The target was the bacterial ribosomal silencing factor RsfS.

Target sequence: MVLTARDKAEFFCRIADAKKVSDIVVLEVKGLTPIADYFVLGTCENALHIEAVAEEMELRAKHDLGIIVRRSGEARSNWVVLDADEVLVHLFNPDLRDYYDLETLWAAAPRSAWIEGALRAETFV

Starting binder sequence: NNLDPDELYDLAAEIYAEVIDNKIKGVDALFKAGKISKAEYERRVKALEEAKQEIDDIYERKKQQ

This is the structural model for those sequences.
Amino acid sequence: MVLTARDKAEFFCRIADAKKVSDIVVLEVKGLTPIADYFVLGTCENALHIEAVAEEMELRAKHDLGIIVRRSGEARSNWVVLDADEVLVHLFNPDLRDYYDLETLWAAAPRSAWIEGALRAETFV
Amino acid sequence: NNLDPDELYDLAAEIYAEVIDNKIKGVDALFKAGKISKAEYERRVKALEEAKQEIDDIYERKKQQ
């Protein structure tokens, strides 16, 4: 059984949702950058919340998927990136989520929002 | 004390650089384990280095605005 890159992104979205992360968004960056196929974006309330979510994602990725996630950034800096190969998870506090505005930076990437337990594609009209 | 916009852009560039450097380490490990050819190793590392430079350029331009 092989997980797709999208299945892996959804795995992290479900954890984020269960941990009360808000504004969970997936950007399909495949073909736009060699860094990953998907970015998962999420807003945490503060640095302690970022750390709790990052730890849970690292633990669950290892236990359920057998992968070791690499972390960049620090929760106390209000931005952490978890690197799961095809998927990068970005966890911010609200101020840095708005300031860096990765959705505008990567506007060419198809965007999906995690709403009521599923990804729903959102296109600019 | 307000956050300095230049310091925030430097932080972003540093985080992306760290991510990319770790990905390059992963590609190096695959090459050393014989999982990819030298040509494939060189292509992947070059693409990642170019992505790092492009991201640096993006955030440097934002500092100029």
């Amino acid at each position: 059984m092989v997980l797709t890159a999208r299945d892996k992104a959804e795995f992290f979205c479900r954890i984020a949702d269960a941990k009360k992360v808000s504004d969970i968004v997936v950007l399909e960056v495949k073909g736009l950058t060699p860094i990953a196929d998907y970015f998962v974006l999420g807003t945490c309330e503060n640095a302690l919340h970022i750390e709790a979510v990052a730890e849970e994602m690292e633990l669950r990725a290892k236990h359920d998927l057998g992968i070791i996630v690499r972390r960049s950034g620090e929760a106390r800096s209000n931005w952490v990136v978890l690197d799961a190969d095809e998927v990068l998870v970005h966890l911010f506090n609200p101020d840095l989520r708005d300031y860096y505005d990765l959705e505008t930076l990567w506007a060419a990437a198809p965007r999906s929002a995690w709403i009521e337990g599923a990804l729903r594609a959102e296109t600019f009209v | 004390n307000n956050l300095d916009p230049d310091e925030l852009y430097d932080l972003a560039a540093e985080i992306y650089a760290e991510v990319i450097d770790n990905k390059i380490k992963g590609v190096d490990a695959l090459f050393k384990a014989g999982k990819i050819s030298k040509a494939e190793y060189e292509r992947r590392v070059k693409a990642l280095e170019e992505a790092k430079q492009e991201i640096d350029d993006i955030y440097e331009r934002k500092k100029q605005q």

All structures were computer models, and every effect on binding was predicted from them rather than measured.

## Mutant 1: L8Q

L8Q was predicted to weaken binding relative to the starting design, the first template (the best design so far). In binder helix 1, Leu8 had rested against target Tyr99 and Tyr100. Glutamine kept the Tyr99 contact and a backbone hydrogen bond to Tyr100, but exchanged its packing against Tyr100 for a further hydrogen bond. These aromatic rings probably suited a nonpolar neighbour better than an amide.

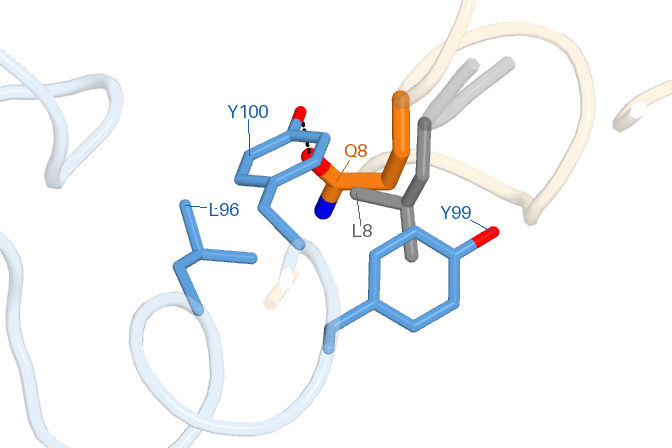
L8Q beside target Leu96, Tyr99 and Tyr100, with the old side chain gray, the new one orange and target residues blue. Dashes in these pictures mark polar contacts in a single prediction; the description keeps to bonds found in a majority of the models.

## Mutant 2: E18D

E18D outperformed the template in silico and was carried forward. Glu18 in binder helix 1 had lain against target Ser72, a strand residue; aspartate preserved that contact and added a hydrogen bond. Shortening the side chain by one methylene may have placed the carboxylate better for the serine. Elsewhere, binder Leu11 reached target Ser77 and Trp79, and binder Tyr59 reached target Tyr100, although binder Tyr9 and Tyr16 lost some packing.

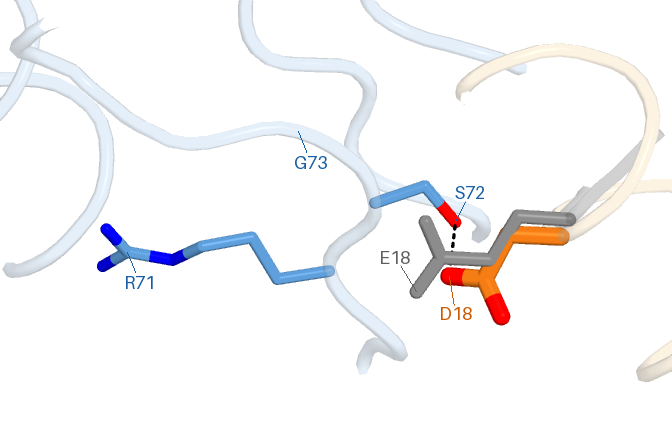
E18D with target Arg71, Ser72 and Gly73.

## Mutant 3: V19S/N22W/Y59M

V19S/N22W/Y59M ranked far worse than the template. Binder Val19 had sat against target Val81, whereas serine only grazed target Ser72, Asp83 and Leu88. The other replacements kept their predecessors' partners, Trp22 meeting target Arg70 and Met59 meeting target Tyr100. Lost hydrophobic packing at position 19 was a plausible cause, though it was not isolated.

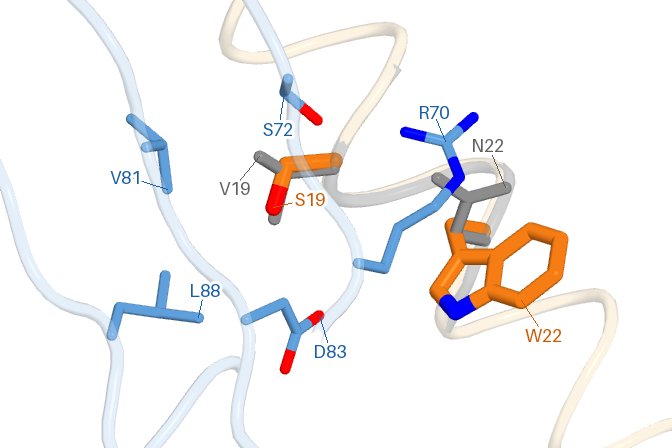
V19S/N22W with target Arg70, Ser72, Val81, Asp83 and Leu88.

## Mutant 4: I15Q/L48R/Y59F

A large loss of binding was predicted for I15Q/L48R/Y59F. Binder Ile15 had covered target Gly73, Trp79 and Val81; glutamine lost Gly73 and set a polar group beside the hydrophobic pair. In binder helix 2, Arg48 gave up leucine's contact with target Pro34, and position 59 switched from target Tyr100 to Leu105. Polar replacements at either nonpolar site, 15 or 48, could have been responsible.

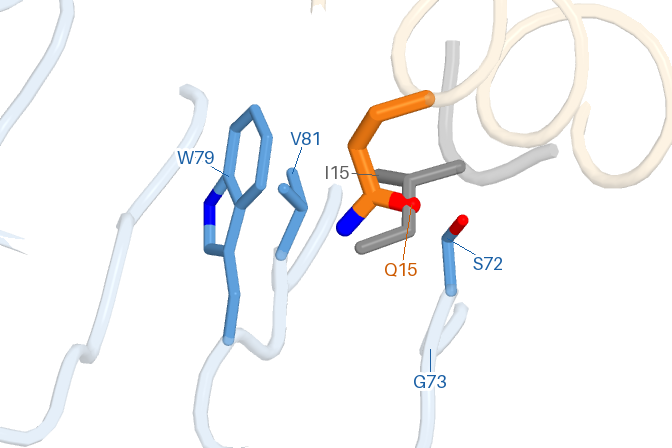
I15Q with target Ser72, Gly73, Trp79 and Val81.

## Mutant 5: V19A/K62F

V19A/K62F underperformed the template by a wide margin in silico. Alanine fell short of target Val81, which valine had reached, and made only a backbone hydrogen bond with target Ser72. Binder Lys62 had lain along target Tyr99 and Tyr100 and hydrogen-bonded to the Tyr99 backbone; phenylalanine contacted target Leu105 instead. Either loss may have mattered, and new hydrogen bonds from binder Asn22 did not compensate.

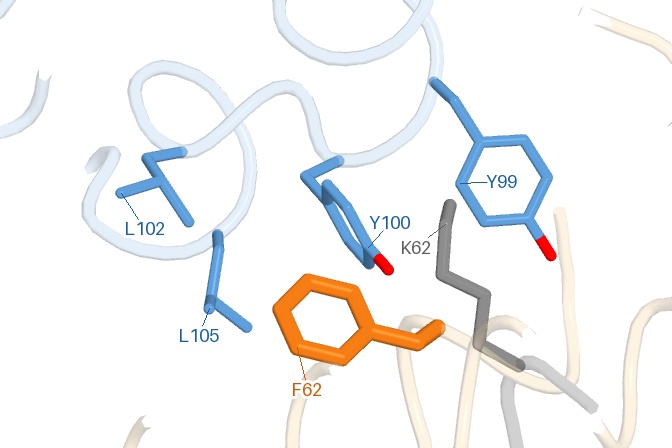
K62F with target Tyr99, Tyr100, Leu102 and Leu105.

## Mutant 6: Y16E

Y16E ranked worse than the template. The ring of binder Tyr16 had bridged target Ile35 and Trp79, while glutamate made only marginal contact with target Trp79 and His90. Binder Leu11 and Lys62 also lost contacts. A carboxylate near this largely hydrophobic surface probably paid a desolvation cost without finding a firm partner.

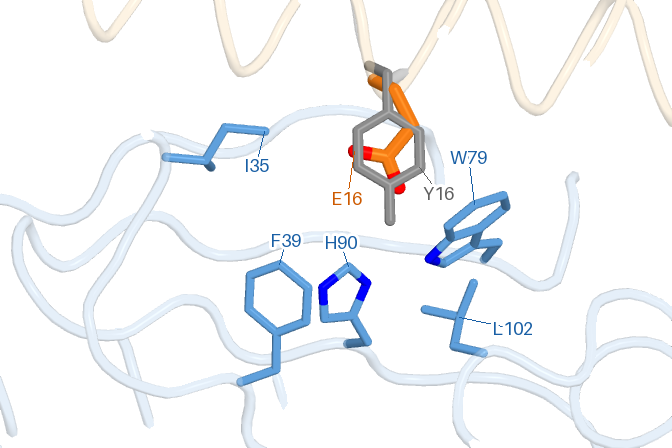
Y16E with target Ile35, Phe39, Trp79, His90 and Leu102.

## Mutant 7: D4T/N22G/D56H

D4T/N22G/D56H was predicted to strengthen binding, and all three replacements entered the template. Binder Asn22 had leaned on target Arg70, which glycine scarcely reached. Neither position 4 in the binder's N-terminal loop nor position 56 in helix 2 engaged the target consistently, before or after. Binder Tyr9 and Tyr16 regained packing while Leu11 and Tyr59 lost it, so the contacts offered no clear explanation.

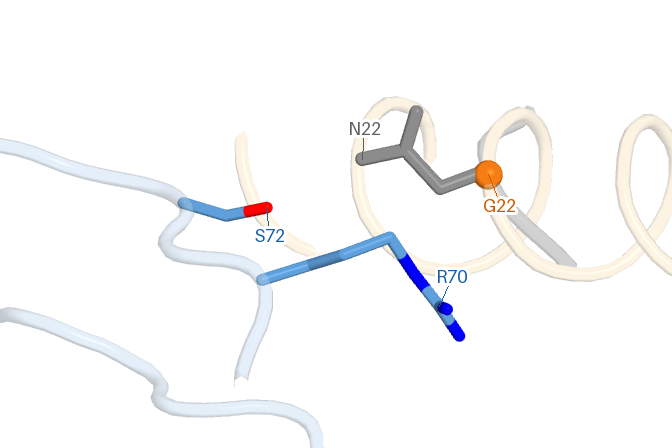
N22G with target Arg70 and Ser72.

## Mutant 8: L3M/I55M

L3M/I55M ranked better and became the template. Ile55 in binder helix 2 had only brushed target Ile35, whereas the longer, flexible methionine settled against target Trp106. Position 3 had no stable partner in either form. Methionine pairs well with aromatic rings, making the new contact a reasonable explanation, but the replacements were not tested separately.

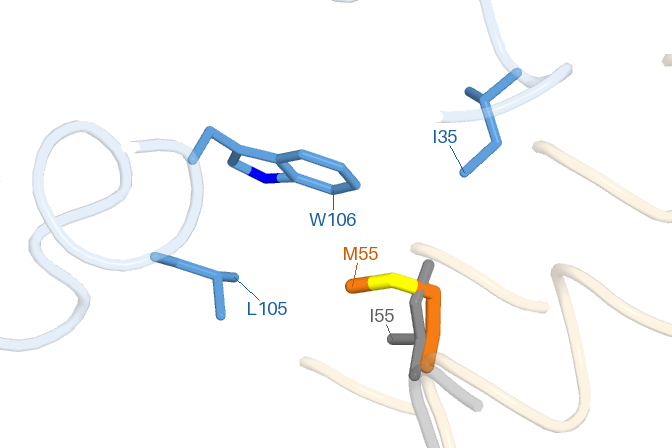
I55M with target Ile35, Leu105 and Trp106.

## Mutant 9: V19H

V19H was predicted to weaken binding greatly. Binder Val19 had nestled against target Val81 and Leu88. Histidine retained Leu88 but lost Val81, reaching target Ile35 and Asp83 and hydrogen-bonding with both. The added polar contacts apparently could not replace the fit of a compact, branched hydrophobic group against the target's strands.

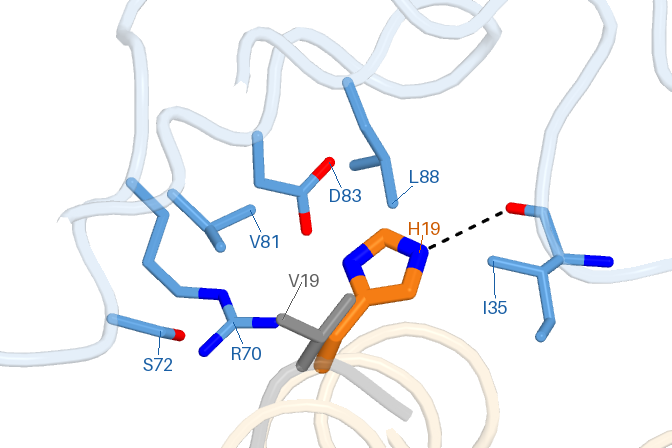
V19H with target Ile35, Arg70, Ser72, Val81, Asp83 and Leu88.

## Mutant 10: Y9F/V19A/L48A

Y9F/V19A/L48A fell far below the template in silico. Binder Phe9 preserved tyrosine's contact with target Tyr99. Binder Ala19 traded packing with target Val81 and Leu88 for a backbone hydrogen bond to target Ser72, and binder Ala48 no longer reached target Pro34. Trimming hydrophobic side chains from both helices likely caused the decline, in unknown proportions.

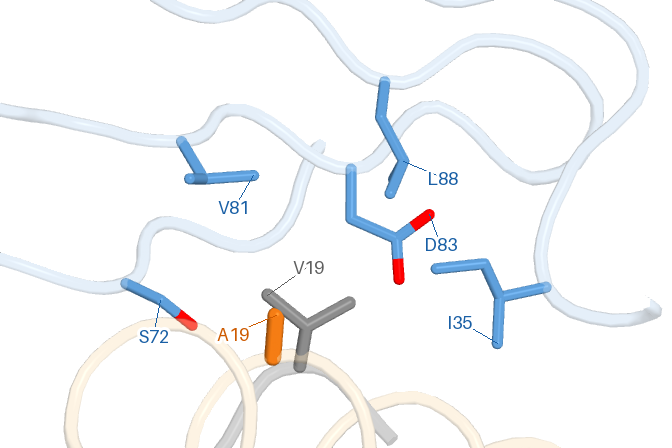
V19A with target Ile35, Ser72, Val81, Asp83 and Leu88.

## Mutant 11: L8Y/Y16I/V19Y

L8Y/Y16I/V19Y ranked much worse than the template. Binder Tyr8 lacked leucine's packing against target Tyr100, and binder Ile16 held target Trp79 but released Ile35. Binder Tyr19 kept valine's partners and added target Ile35, while binder Ile15 lost target Val81. Because Y16I alone later proved neutral, the bulky rings at positions 8 and 19 were the likelier liabilities.

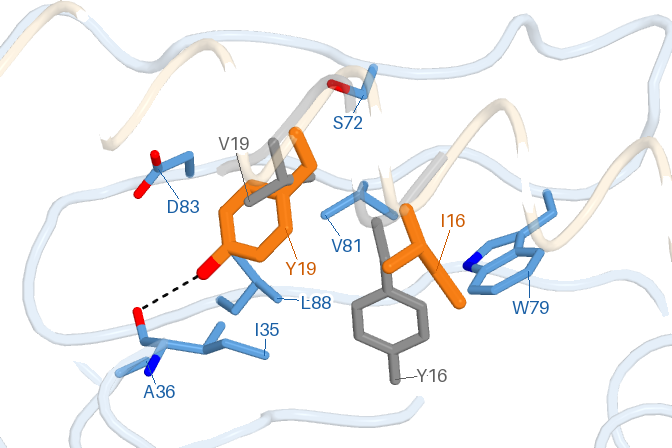
Y16I/V19Y with target Ile35, Ser72, Trp79, Val81 and Leu88.

## Mutant 12: Y9M/A12M/I20W

Predicted binding dropped sharply with Y9M/A12M/I20W. Both methionines kept the earlier partners, target Tyr99 for binder position 9 and target Trp79 and Tyr100 for position 12. Binder Trp20 lost isoleucine's contact with target Ile35, and neighbouring Val19 lost target Leu88. Extra bulk at 12 or 20 may have disturbed the seating of helix 1, despite a new salt bridge between binder Asp18 and target Arg70.

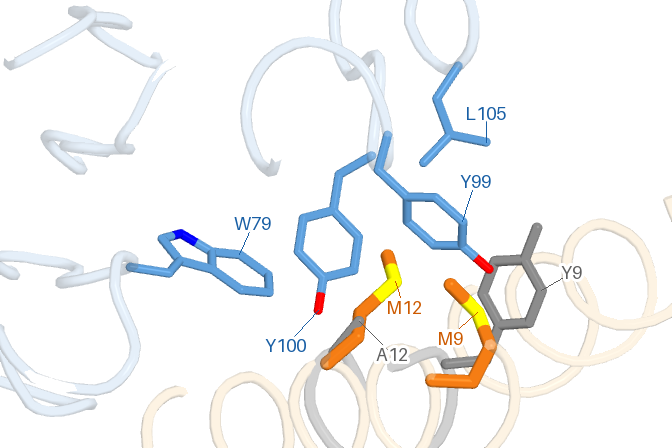
Y9M/A12M with target Trp79, Tyr99, Tyr100 and Leu105.

## Mutant 13: L8M/Y16S/Y59W

L8M/Y16S/Y59W ranked about level with the template, which was retained. Binder Met8 stayed against target Leu96 and Tyr99 but lost packing with Tyr100, and binder Ser16 gave up tyrosine's contacts altogether. Where binder Tyr59 had merely skimmed target Leu102 and Leu105, tryptophan engaged both, along with Tyr100. That gain may have offset the losses, or each change may have mattered little.

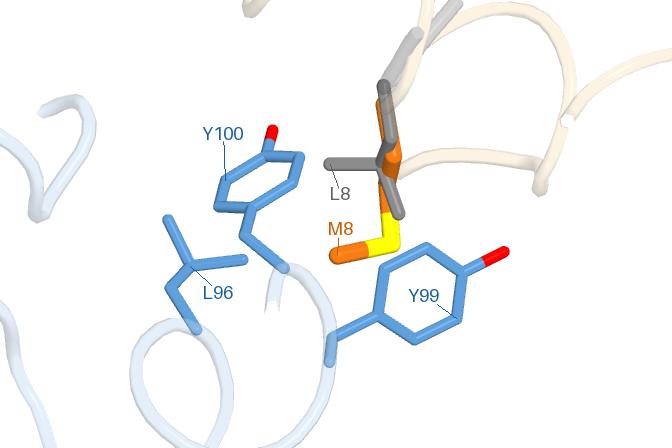
L8M with target Leu96, Tyr99 and Tyr100.

## Mutant 14: N1S/Y9D/A39K

N1S/Y9D/A39K left predicted binding essentially unchanged and was not carried forward. Binder Asp9 remained against target Tyr99, as tyrosine had, and added a hydrogen bond to it. Binder positions 1 and 39 made no lasting contact in either design. Position 9 therefore appeared not to require an aromatic ring.

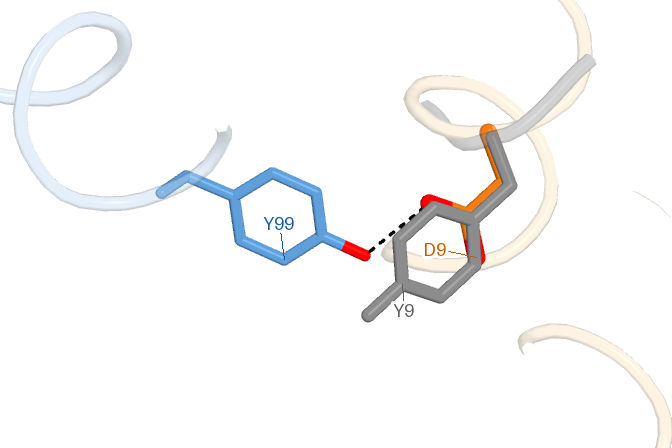
Y9D with target Tyr99.

## Mutant 15: I15W

I15W strongly underperformed the template in silico. Like binder Ile15, tryptophan contacted target Gly73 and Trp79, but it reached target Ser77 in place of Val81. Nearby, binder Tyr16 and Asp18 lost their packing with target Ile35 and Ser72, respectively. The indole was probably too large for the space isoleucine had filled.

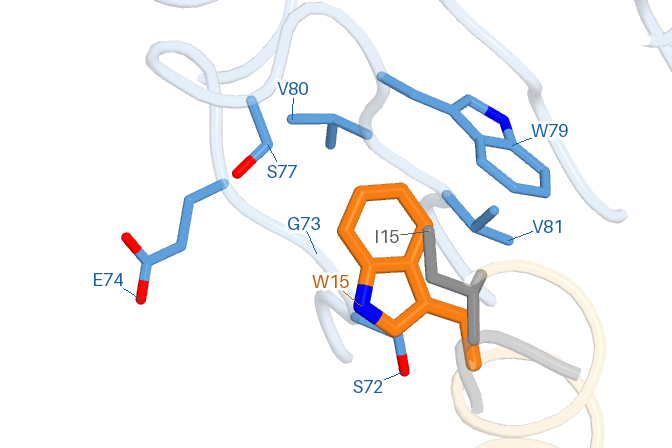
I15W with target Ser72, Gly73, Ser77, Trp79 and Val81.

## Mutant 16: Y16I

Y16I made no appreciable difference to the ranking, and the template kept Tyr16. Isoleucine maintained the contact with target Trp79 but not with target Ile35, which binder Ala51 now met. Together with the serine and glutamate mutants, this suggested that the ring was dispensable and that glutamate's penalty came from its charge.

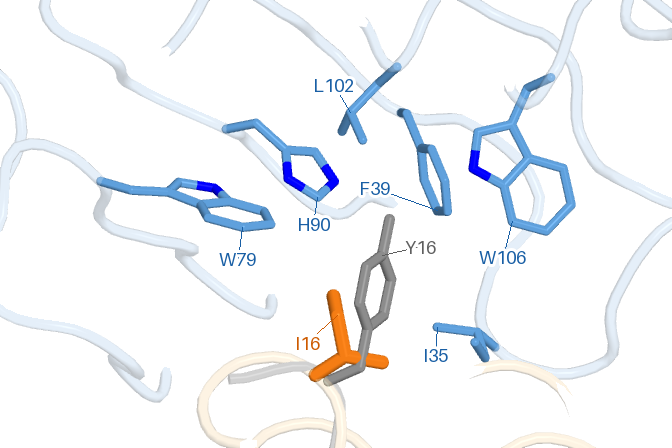
Y16I with target Ile35, Phe39, Trp79 and His90.

## Mutant 17: A12M/A51G

A12M/A51G was predicted to weaken binding substantially. Binder Met12 faced the same target rings as alanine, Trp79 and Tyr100. Binder Gly51 kept only a trace of alanine's contact with target Pro34, and binder Ala47 also lost that proline. Both mutants containing A12M fared poorly, consistent with crowding, but reduced Pro34 coverage or glycine's low helix propensity could also have contributed.

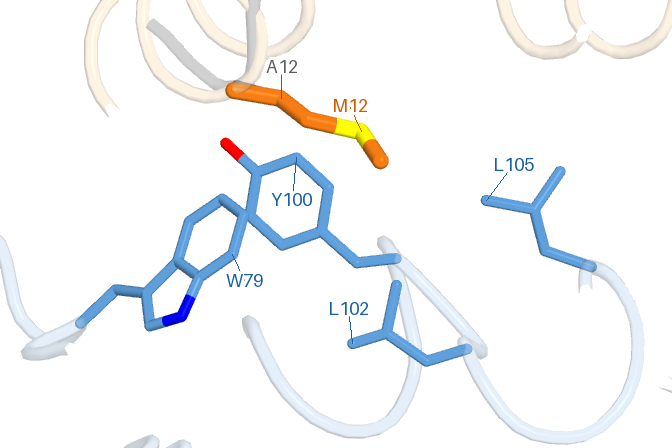
A12M with target Trp79, Tyr100, Leu102 and Leu105.

## Mutant 18: L8Y/G22E/Y59I

L8Y/G22E/Y59I ranked far below the template. Binder Tyr8 kept leucine's contacts with target Leu96, Tyr99 and Tyr100. Binder Glu22 formed a salt bridge with target Arg70, which glycine had hardly approached, and binder Ile59 lost only faint contacts with target Leu102 and Leu105. These contacts did not account for the decline, although the other mutant containing L8Y had also ranked far worse.

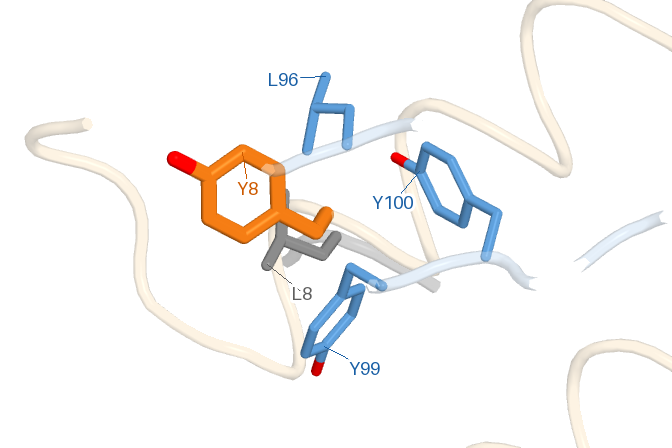
L8Y with target Leu96, Tyr99 and Tyr100.

## The final design and the target's preferences

The best design overall was mutant 8, which carried L3M/D4T/E18D/N22G/I55M/D56H. It ranked far better than the starting design, and its interface was predicted with confidence.

Final binder sequence: NNMTPDELYDLAAEIYADVIDGKIKGVDALFKAGKISKAEYERRVKALEEAKQEMHDIYERKKQQ

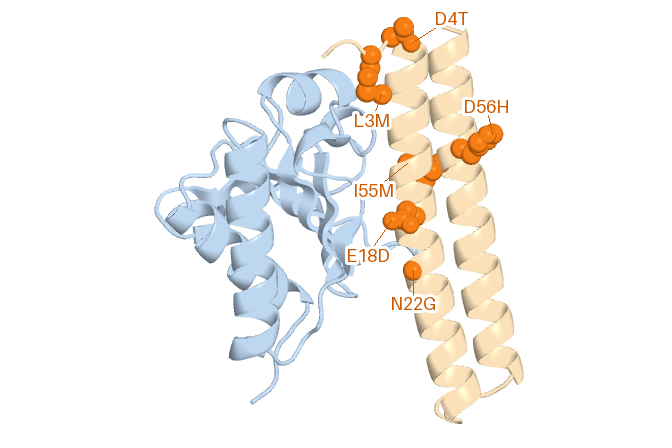
The final complex, with the target pale blue, the binder pale orange and side chains that differ from the start as orange spheres.

The predictions favored a first helix with closely fitted aliphatic side chains: binder Leu8 against target Leu96, Tyr99 and Tyr100; binder Ile15 against target Gly73, Trp79 and Val81; and binder Val19 against target Val81 and Leu88. Single replacements supported each of these, and also a short acidic residue at binder position 18 hydrogen-bonding to target Ser72. Support for a small Ala12 and an aliphatic Ile20 came only from combined replacements. Binder Lys23 formed a salt bridge with target Asp83 and hydrogen bonds to the backbone of target Ile35 and Asp85, but was never varied.

On helix 2, the favored design covered target Pro34 with binder Ala47, Leu48 and Ala51, and placed binder Met55 and Ile58 against target Trp106 and Leu105, respectively, though none of these was tested alone. Binder positions 9 and 16 were more permissive, apart from glutamate at 16.

The predictions disfavored polar or bulky aromatic residues at binder positions 8, 15 and 19, as well as combinations that shrank Val19, enlarged Ala12 or uncovered target Pro34. Added hydrogen bonds and salt bridges did not rescue mutants that had lost this hydrophobic fit.